# Fitting a minibinder to an RsiV family protein

Target, an RsiV family protein from Psychrobacter (possibly a single domain): MLQSGKKPQVKALIYNAYKDWVKTVDKDVKNYEKNWPFTLSDNVTLTDKGIDIRYQHYAIAPYVYGMPVLSIPYDKLVGIIQPRFIPK

Starting minibinder, 69 residues: GDLTITVNLPIVDEDALLVLLIIIADIAAAIKASGGGKKSSAEIRELFEKALSLFREYIEKKKKKKKHH

Folding the sequences together gives this model.
Amino acid sequence: MLQSGKKPQVKALIYNAYKDWVKTVDKDVKNYEKNWPFTLSDNVTLTDKGIDIRYQHYAIAPYVYGMPVLSIPYDKLVGIIQPRFIPK
Amino acid sequence: GDLTITVNLPIVDEDALLVLLIIIADIAAAIKASGGGKKSSAEIRELFEKALSLFREYIEKKKKKKKHH
């Protein structure tokens, strides 16, 4: 069941994780974003707690910051899903 | 015993990636709705493999639609 209306909500959740990562490396998130804009990565890892979205060098950061990882717990992903099926 | 499954999917665009993430979120919601009982690493892997199968089916349909203009 694909829900095209959920795409902006999922993208916003990942964008918030990007902003939180940027705060760990820079105090001025708006300025950082002008130089290293948010983008999505296709390198997705599932863990027991959530998803990790891994970036290549230079994708959202200069080389010296390594390969950034954005971690999104499953509880946050579930909060985006509309409850069309209401489980017990 | 950490569960880590790296996904090597042929992501063709941003829209396809977002569809994958929605499918993963639907499976996580189904796991949570099953009463929050203990889930083994094998059970979680099986659900992930189902998510990958659904996503591959979506990508194949998307490729066929592009061929038809």

The site combined a strand edge with a neighboring hydrophobic surface. The binder's strand paired with the backbone of target V44 and L46, while its first helix lay across target V10, Y74, L77, V78 and I81, with target K7 and K11 offering positive charge alongside. All structures and binding effects described here were computed, and none was measured in an experiment.

Each round introduced mutations into the current lead, the best binder design up to that point.

## The first helix and the N-terminal loop

Round 1 tried V19→T + L52→I, and the modelled interface improved. Binder V19 had rested against target L2, whereas threonine, similar in size but bearing a hydroxyl, hydrogen-bonded to target K7. In the second helix, binder I52 just reached target L46, and elsewhere binder L21 gained target I51. Their separate contributions were unknown, and both mutations were carried forward.

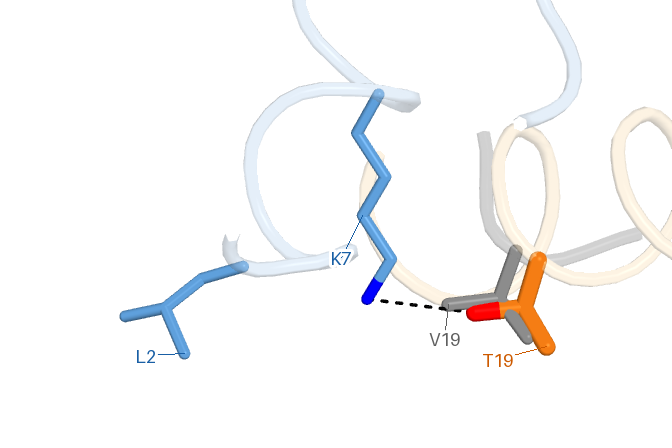
V19→T beside target L2 and K7, with the old side chain gray, the new one orange and target residues blue. Here and below, any dashes link polar atoms that lie close in one sampled model; the description keeps to bonds found in a majority of the models.

In round 2, D15→E + L21→K was predicted to be severely damaging. Binder D15 had formed a salt bridge with target K7, and binder L21 had nestled among target V10, V44 and I51. The variant could not be placed reliably. Burying a lysine in that hydrophobic patch seemed a likelier cause than lengthening the acid.

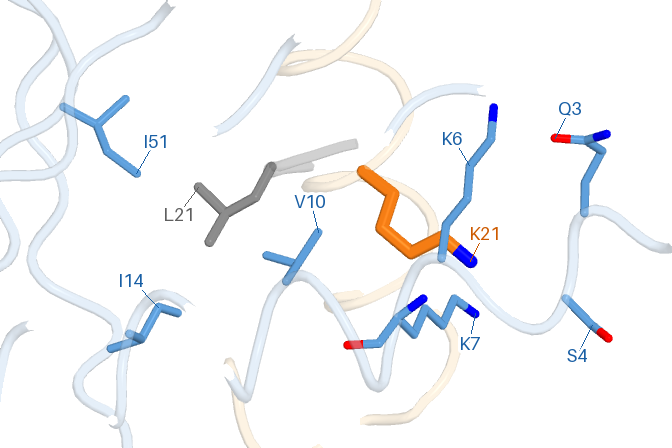
L21→K laid onto the earlier pose, near target K7, V10, I14 and I51.

Round 3, L3→R + A28→I, brought a predicted loss. Binder L3 had packed against target T47 and D48, with a backbone hydrogen bond to the latter, but arginine only grazed target D48. Although binder I28 reached target V78 as well as Y74, the binder's strand lost packing against target V44 and L46, which may have outweighed that addition.

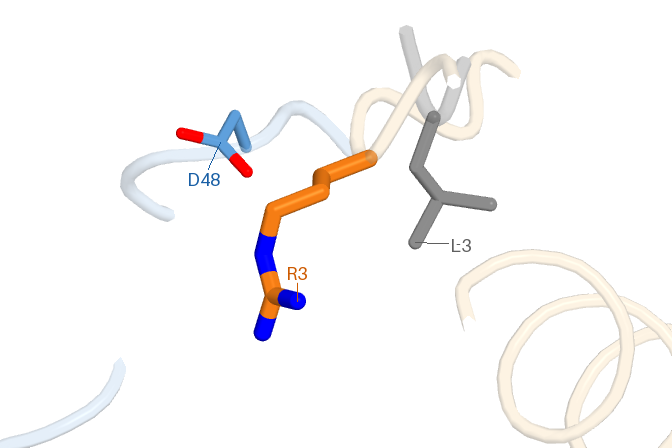
L3→R near target D48, with the old binder laid onto the new pose.

With A25→L + S41→H in round 4, the modelled interface deteriorated. Binder L25 met the same target residues as alanine had, L77 and I81, and binder H41 gave up serine's faint contact with target D48. Binder L21 also left target I51, suggesting that added bulk one turn away had unsettled the helix.

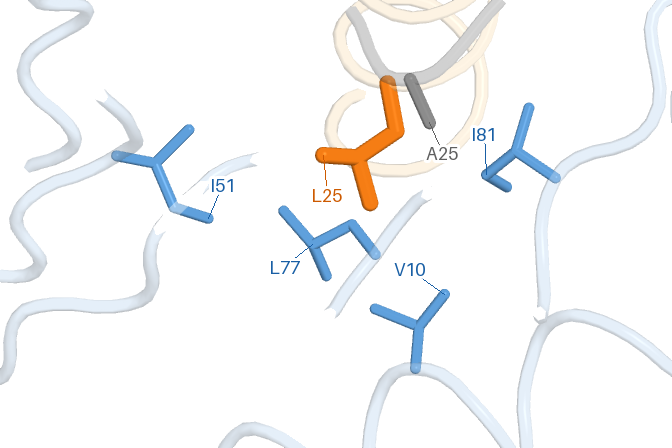
A25→L among target V10, I51, L77 and I81.

Round 5 combined L3→I + D15→R and was far inferior by the score. No dependable pose emerged, so new contacts could not be read. Arginine replaced an acid paired with target K7, making repulsion plausible, while the β-branched isoleucine may have disturbed the loop beside target T47 and D48.

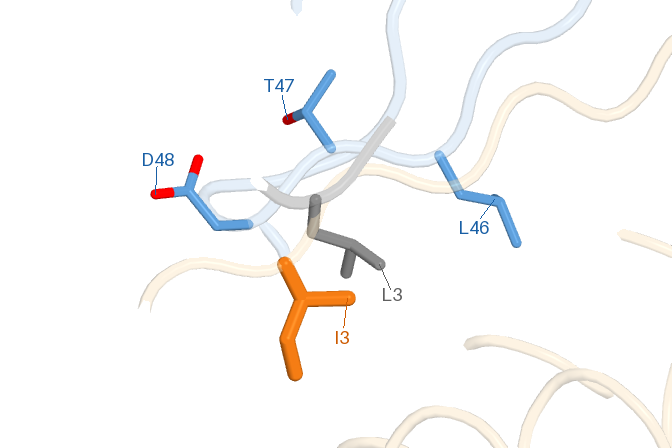
L3→I beside target L46, T47 and D48.

The round 6 pair, T6→V + L21→E, was predicted to be harmful. Binder V6 packed against target T45, which threonine had only brushed, but the pose shifted. Binder E21 kept target V10, exchanged target V44 and I51 for P8 and I81, and hydrogen-bonded to the backbone of target Q9. Binder V7 lost its backbone pairing with target V44. As with lysine, charge appeared ill suited to position 21.

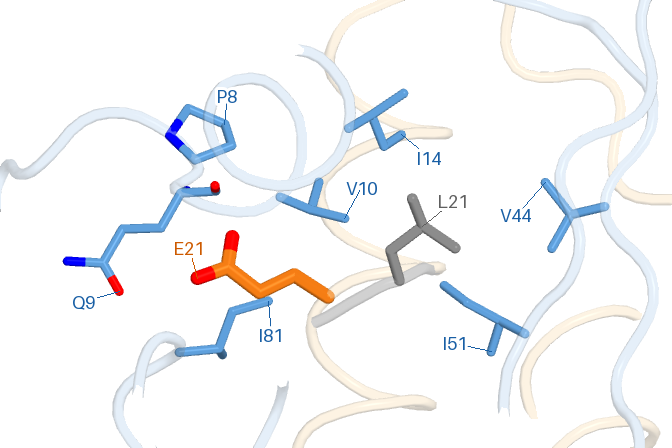
L21→E with target P8, Q9, V10, V44, I51 and I81.

Round 7 introduced D2→H + A25→W, for a predicted loss. Binder H2 made a backbone hydrogen bond to target D48. The tryptophan spread over target K6, Q9, V10, I80 and I81 and bonded to the backbone of target L77. Yet binder L21 again lost target I51, so a large residue at 25 may have gained contacts at its neighbor's expense.

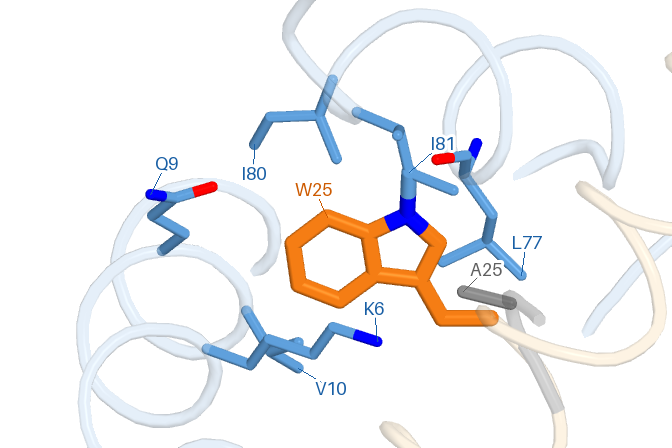
A25→W among target K6, Q9, V10, L77, I80 and I81.

## The helix face and the strand edge

In round 8, L18→A + A28→L was predicted to be advantageous. Binder A18 retained target K7 and V10 but released target K11 and L40, while binder L28 extended from target Y74 to V78. The strand lost some packing but gained hydrogen bonds: binder T6 to target T45, binder N8 to target N43, and binder L9 to target D42, backbone to backbone. Redistributing bulk along the helix may have let the strand settle. This design became the current lead.

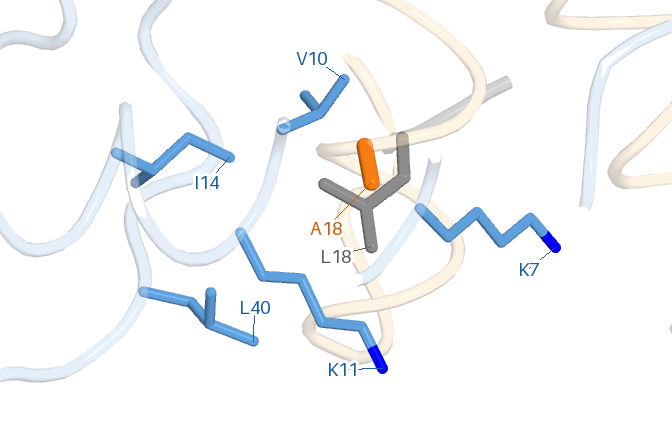
L18→A near target K7, V10, K11, I14 and L40.

Round 9, D2→P + A18→L, was inferior by the score. Binder P2 only skimmed target D48. The restored leucine regained target K11, but binder L9 lost target V44 and binder I11 lost target L40 and S41. Bulk at 18 seemed to compete with the seating of the strand's end and the following loop.

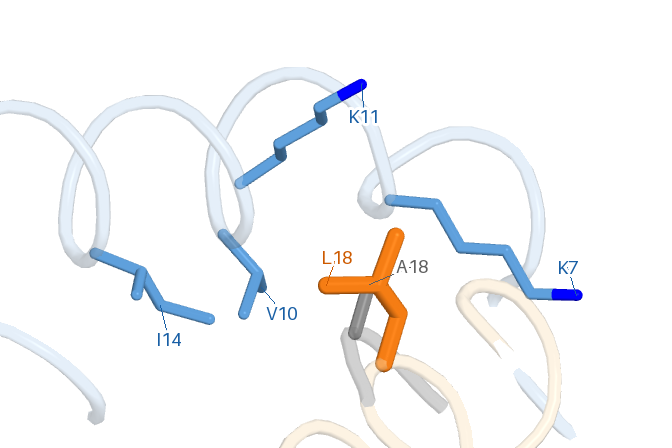
A18→L beside target K7, V10, K11 and I14.

The modelled interface also deteriorated with L3→F + A18→L in round 10. Binder F3 turned glancing contacts into packing against target T47 and D48, with backbone pairing to the latter, and binder L18 again reached target K11. However, the strand lost its hydrogen bonds to target T45 and N43 and the packing of binder L9 against target V44, apparently a poor exchange.

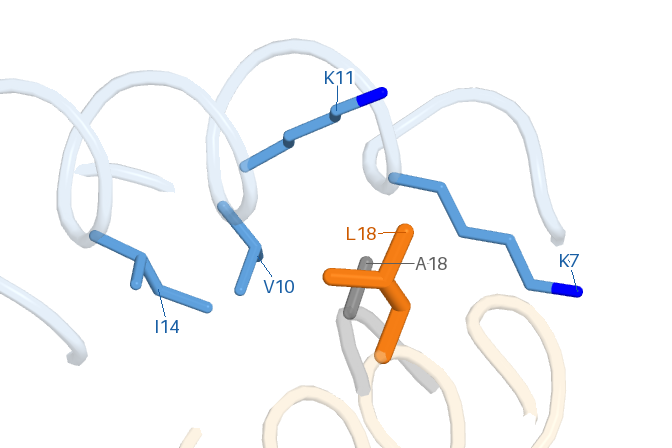
A18→L facing target K7, V10, K11 and I14.

Round 11 tested P10→K + I22→S and gave a large predicted loss, with no trustworthy placement of the binder. Binder I22 had covered target K7 and V10, which a small polar serine could hardly do. Binder P10 had made little contact with target D42, but its rigidity may have shaped the loop.

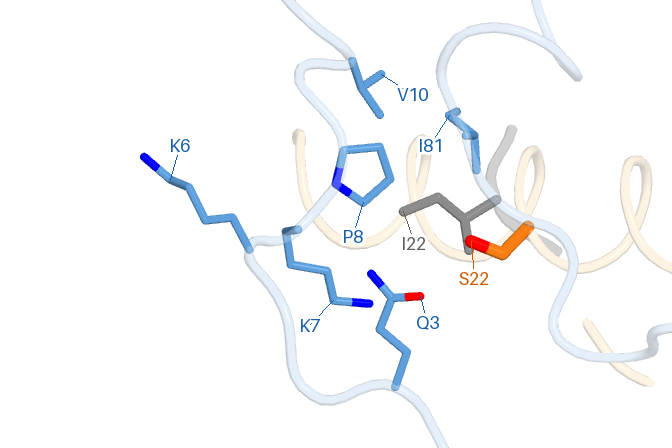
I22→S near target Q3, K6, K7, V10 and I81.

For round 12, D15→M + A18→D was predicted to be highly damaging, and the pose was again uncertain. Methionine could not keep the salt bridge that binder D15 now made with target K11. Aspartate at 18 put charge where alanine had touched hydrophobic target V10. Either change could have been responsible.

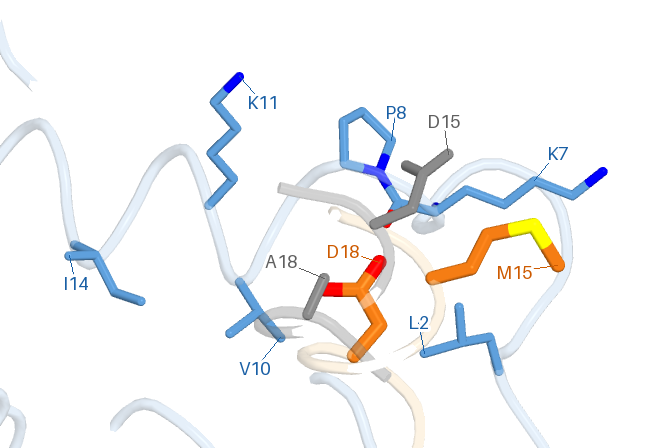
A18→D and D15→M with target K7, V10, K11 and I14.

## The rim and the adjoining loops

Round 13 paired L9→R + D26→L, and the modelled interface deteriorated. Binder R9 lost both leucine's backbone pairing with target D42 and its packing against target V44, and the strand's hydrogen bonds to target T45 and N43 also disappeared. Binder L26 settled against target I81, which aspartate had scarcely reached, but this apparently did not compensate.

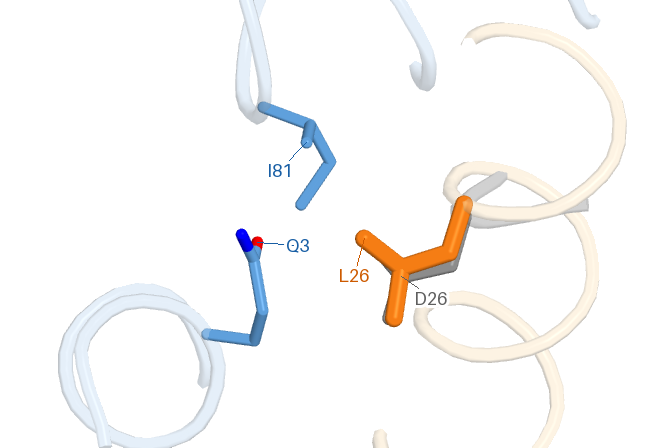
D26→L beside target Q3 and I81.

In round 14, D2→P + D26→E produced a predicted gain. One methylene longer than aspartate, binder E26 formed a salt bridge with target R84, hydrogen-bonded to the backbone of target Q3, and lay against target L2 and I81. Binder P2 made only slight contact, though binder L3 gained a backbone hydrogen bond to target D48. Glutamate's reach offered a plausible explanation, but it was not tested alone. Both mutations entered the current lead.

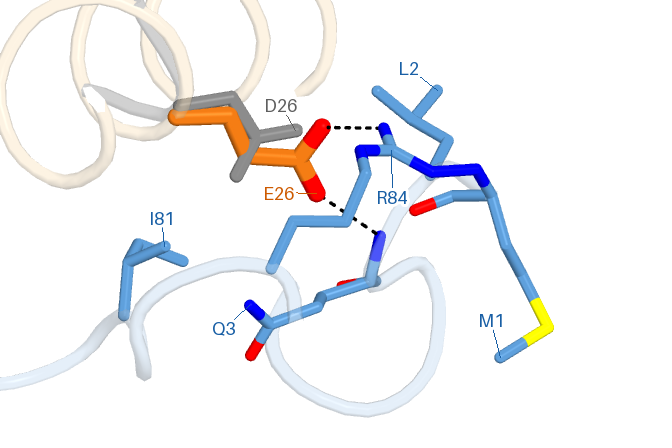
D26→E among target M1, L2, Q3, I81 and R84.

Round 15 applied L3→F + A18→L to this new lead, and the pair was predicted to be harmful. Binder F3 added packing against target T47 and D48, and binder L18 added target K11. Meanwhile binder T6, L9 and I11 lost contacts with target T45, V44 and L40, respectively, resembling the earlier trade-offs.

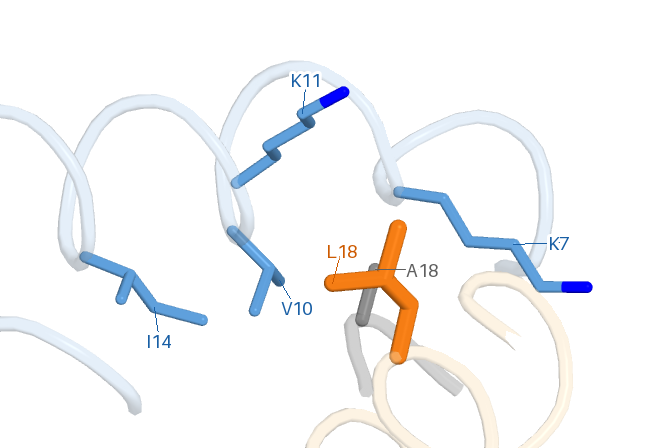
A18→L near target K7, V10, K11 and I14.

With V12→E + A18→L in round 16, the modelled interface deteriorated sharply. Binder E12 lost valine's light touch on target L40. Binder L18 reached target K11, while binder L9 left target V44 and binder I11 left target L40 and S41. Similar losses had occurred in round 9, so the contacts did not explain the larger penalty.

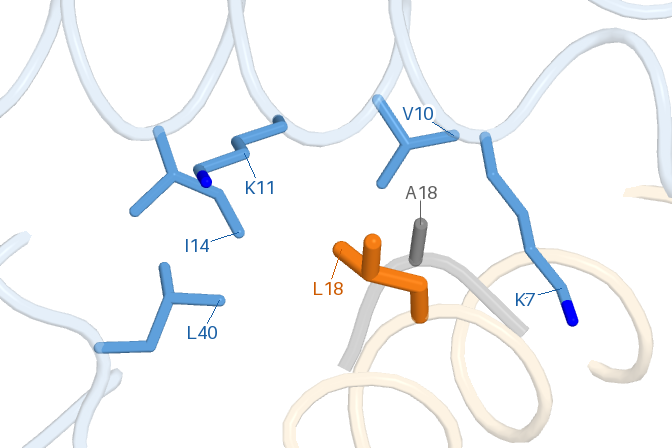
A18→L with target K7, V10, K11, I14 and L40.

Round 17, A18→L + K39→Y, was far inferior by the score. Binder Y39 found target Y74, where lysine had had no lasting partner, and binder L18 again added target K11. Binder L9, however, lost both target V44 and its backbone pairing with target D42, and binder L3 lost a hydrogen bond to target D48. Loosening both ends of the strand may have outweighed the additions, which included salt bridges to target K7 and K11.

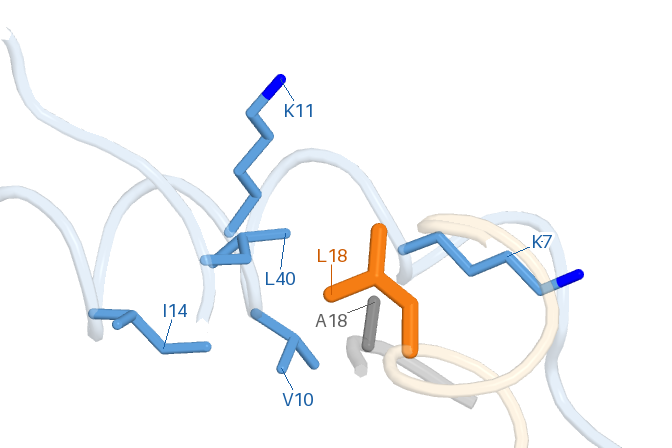
A18→L beside target K7, V10, K11, I14 and L40.

## The hydrophobic pocket

Round 18 made L21→I + K65→E and returned a predicted loss. Binder L21 had contacted target V10, I14, I51, I72 and L77. Isoleucine, branching nearer the backbone, missed target I72, and binder F48 lost target Y74. Neither residue at binder position 65 had a steady target partner, so pocket fit was the likelier cause, although a charge effect remained possible.

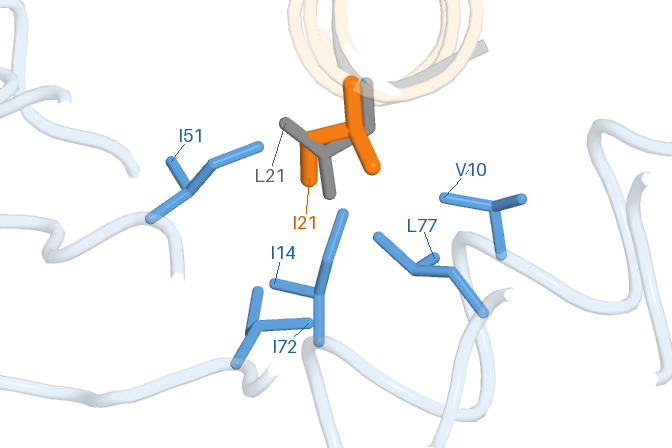
L21→I among target V10, I14, I51, I72 and L77.

In round 19, L3→F + L21→I was predicted to be damaging. Binder F3 added packing against target T47 and D48, but binder I21 again fell short of target I72. Binder E26 also lost target L2 and Q3, and binder L9 lost target V44, suggesting that the disturbance spread across the interface.

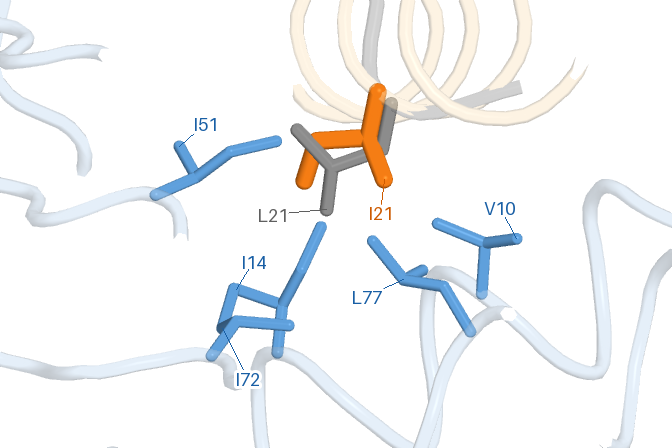
L21→I facing target V10, I14, I51, I72 and L77.

## The whole interface

The round 14 design was the best overall, far superior to the start by the score. It carried D2→P + L18→A + V19→T + D26→E + A28→L + L52→I.

Final sequence: GPLTITVNLPIVDEDALATLLIIIAEILAAIKASGGGKKSSAEIRELFEKAISLFREYIEKKKKKKKHH

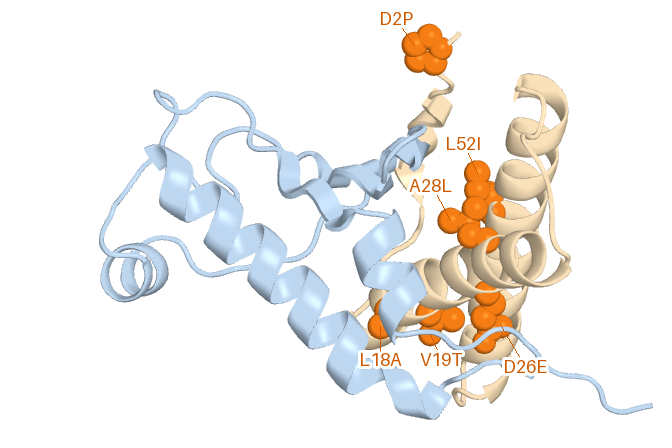
The final complex, with the target pale blue, the binder pale orange and side chains that differ from the start as orange spheres.

Because mutations came in pairs, preferences at single positions remained inferences. The predictions favored a binder whose backbone at L3, I5, V7 and L9 paired with target D48, L46, V44 and D42, followed by hydrophobic binder I11 against target L40. On the binder's first helix, they favored leucine at 21 for the pocket, nonpolar I22, I24 and L28 around it, and small alanines at 18 and 25. Binder F48 and I52 covered target L46 from the second helix. At the rim, the favored side chains were polar: binder D15 for target K11, binder T19 for target K7, and binder E26 for target Q3 and R84.

The predictions disfavored designs with charge at binder positions 9, 18 or 21, added bulk at 18 or 25, isoleucine at 21, serine at 22, or replacements for binder L3 or D15. Extra local contacts generally failed to pay when the strand's hydrogen bonds or the fit in the pocket suffered.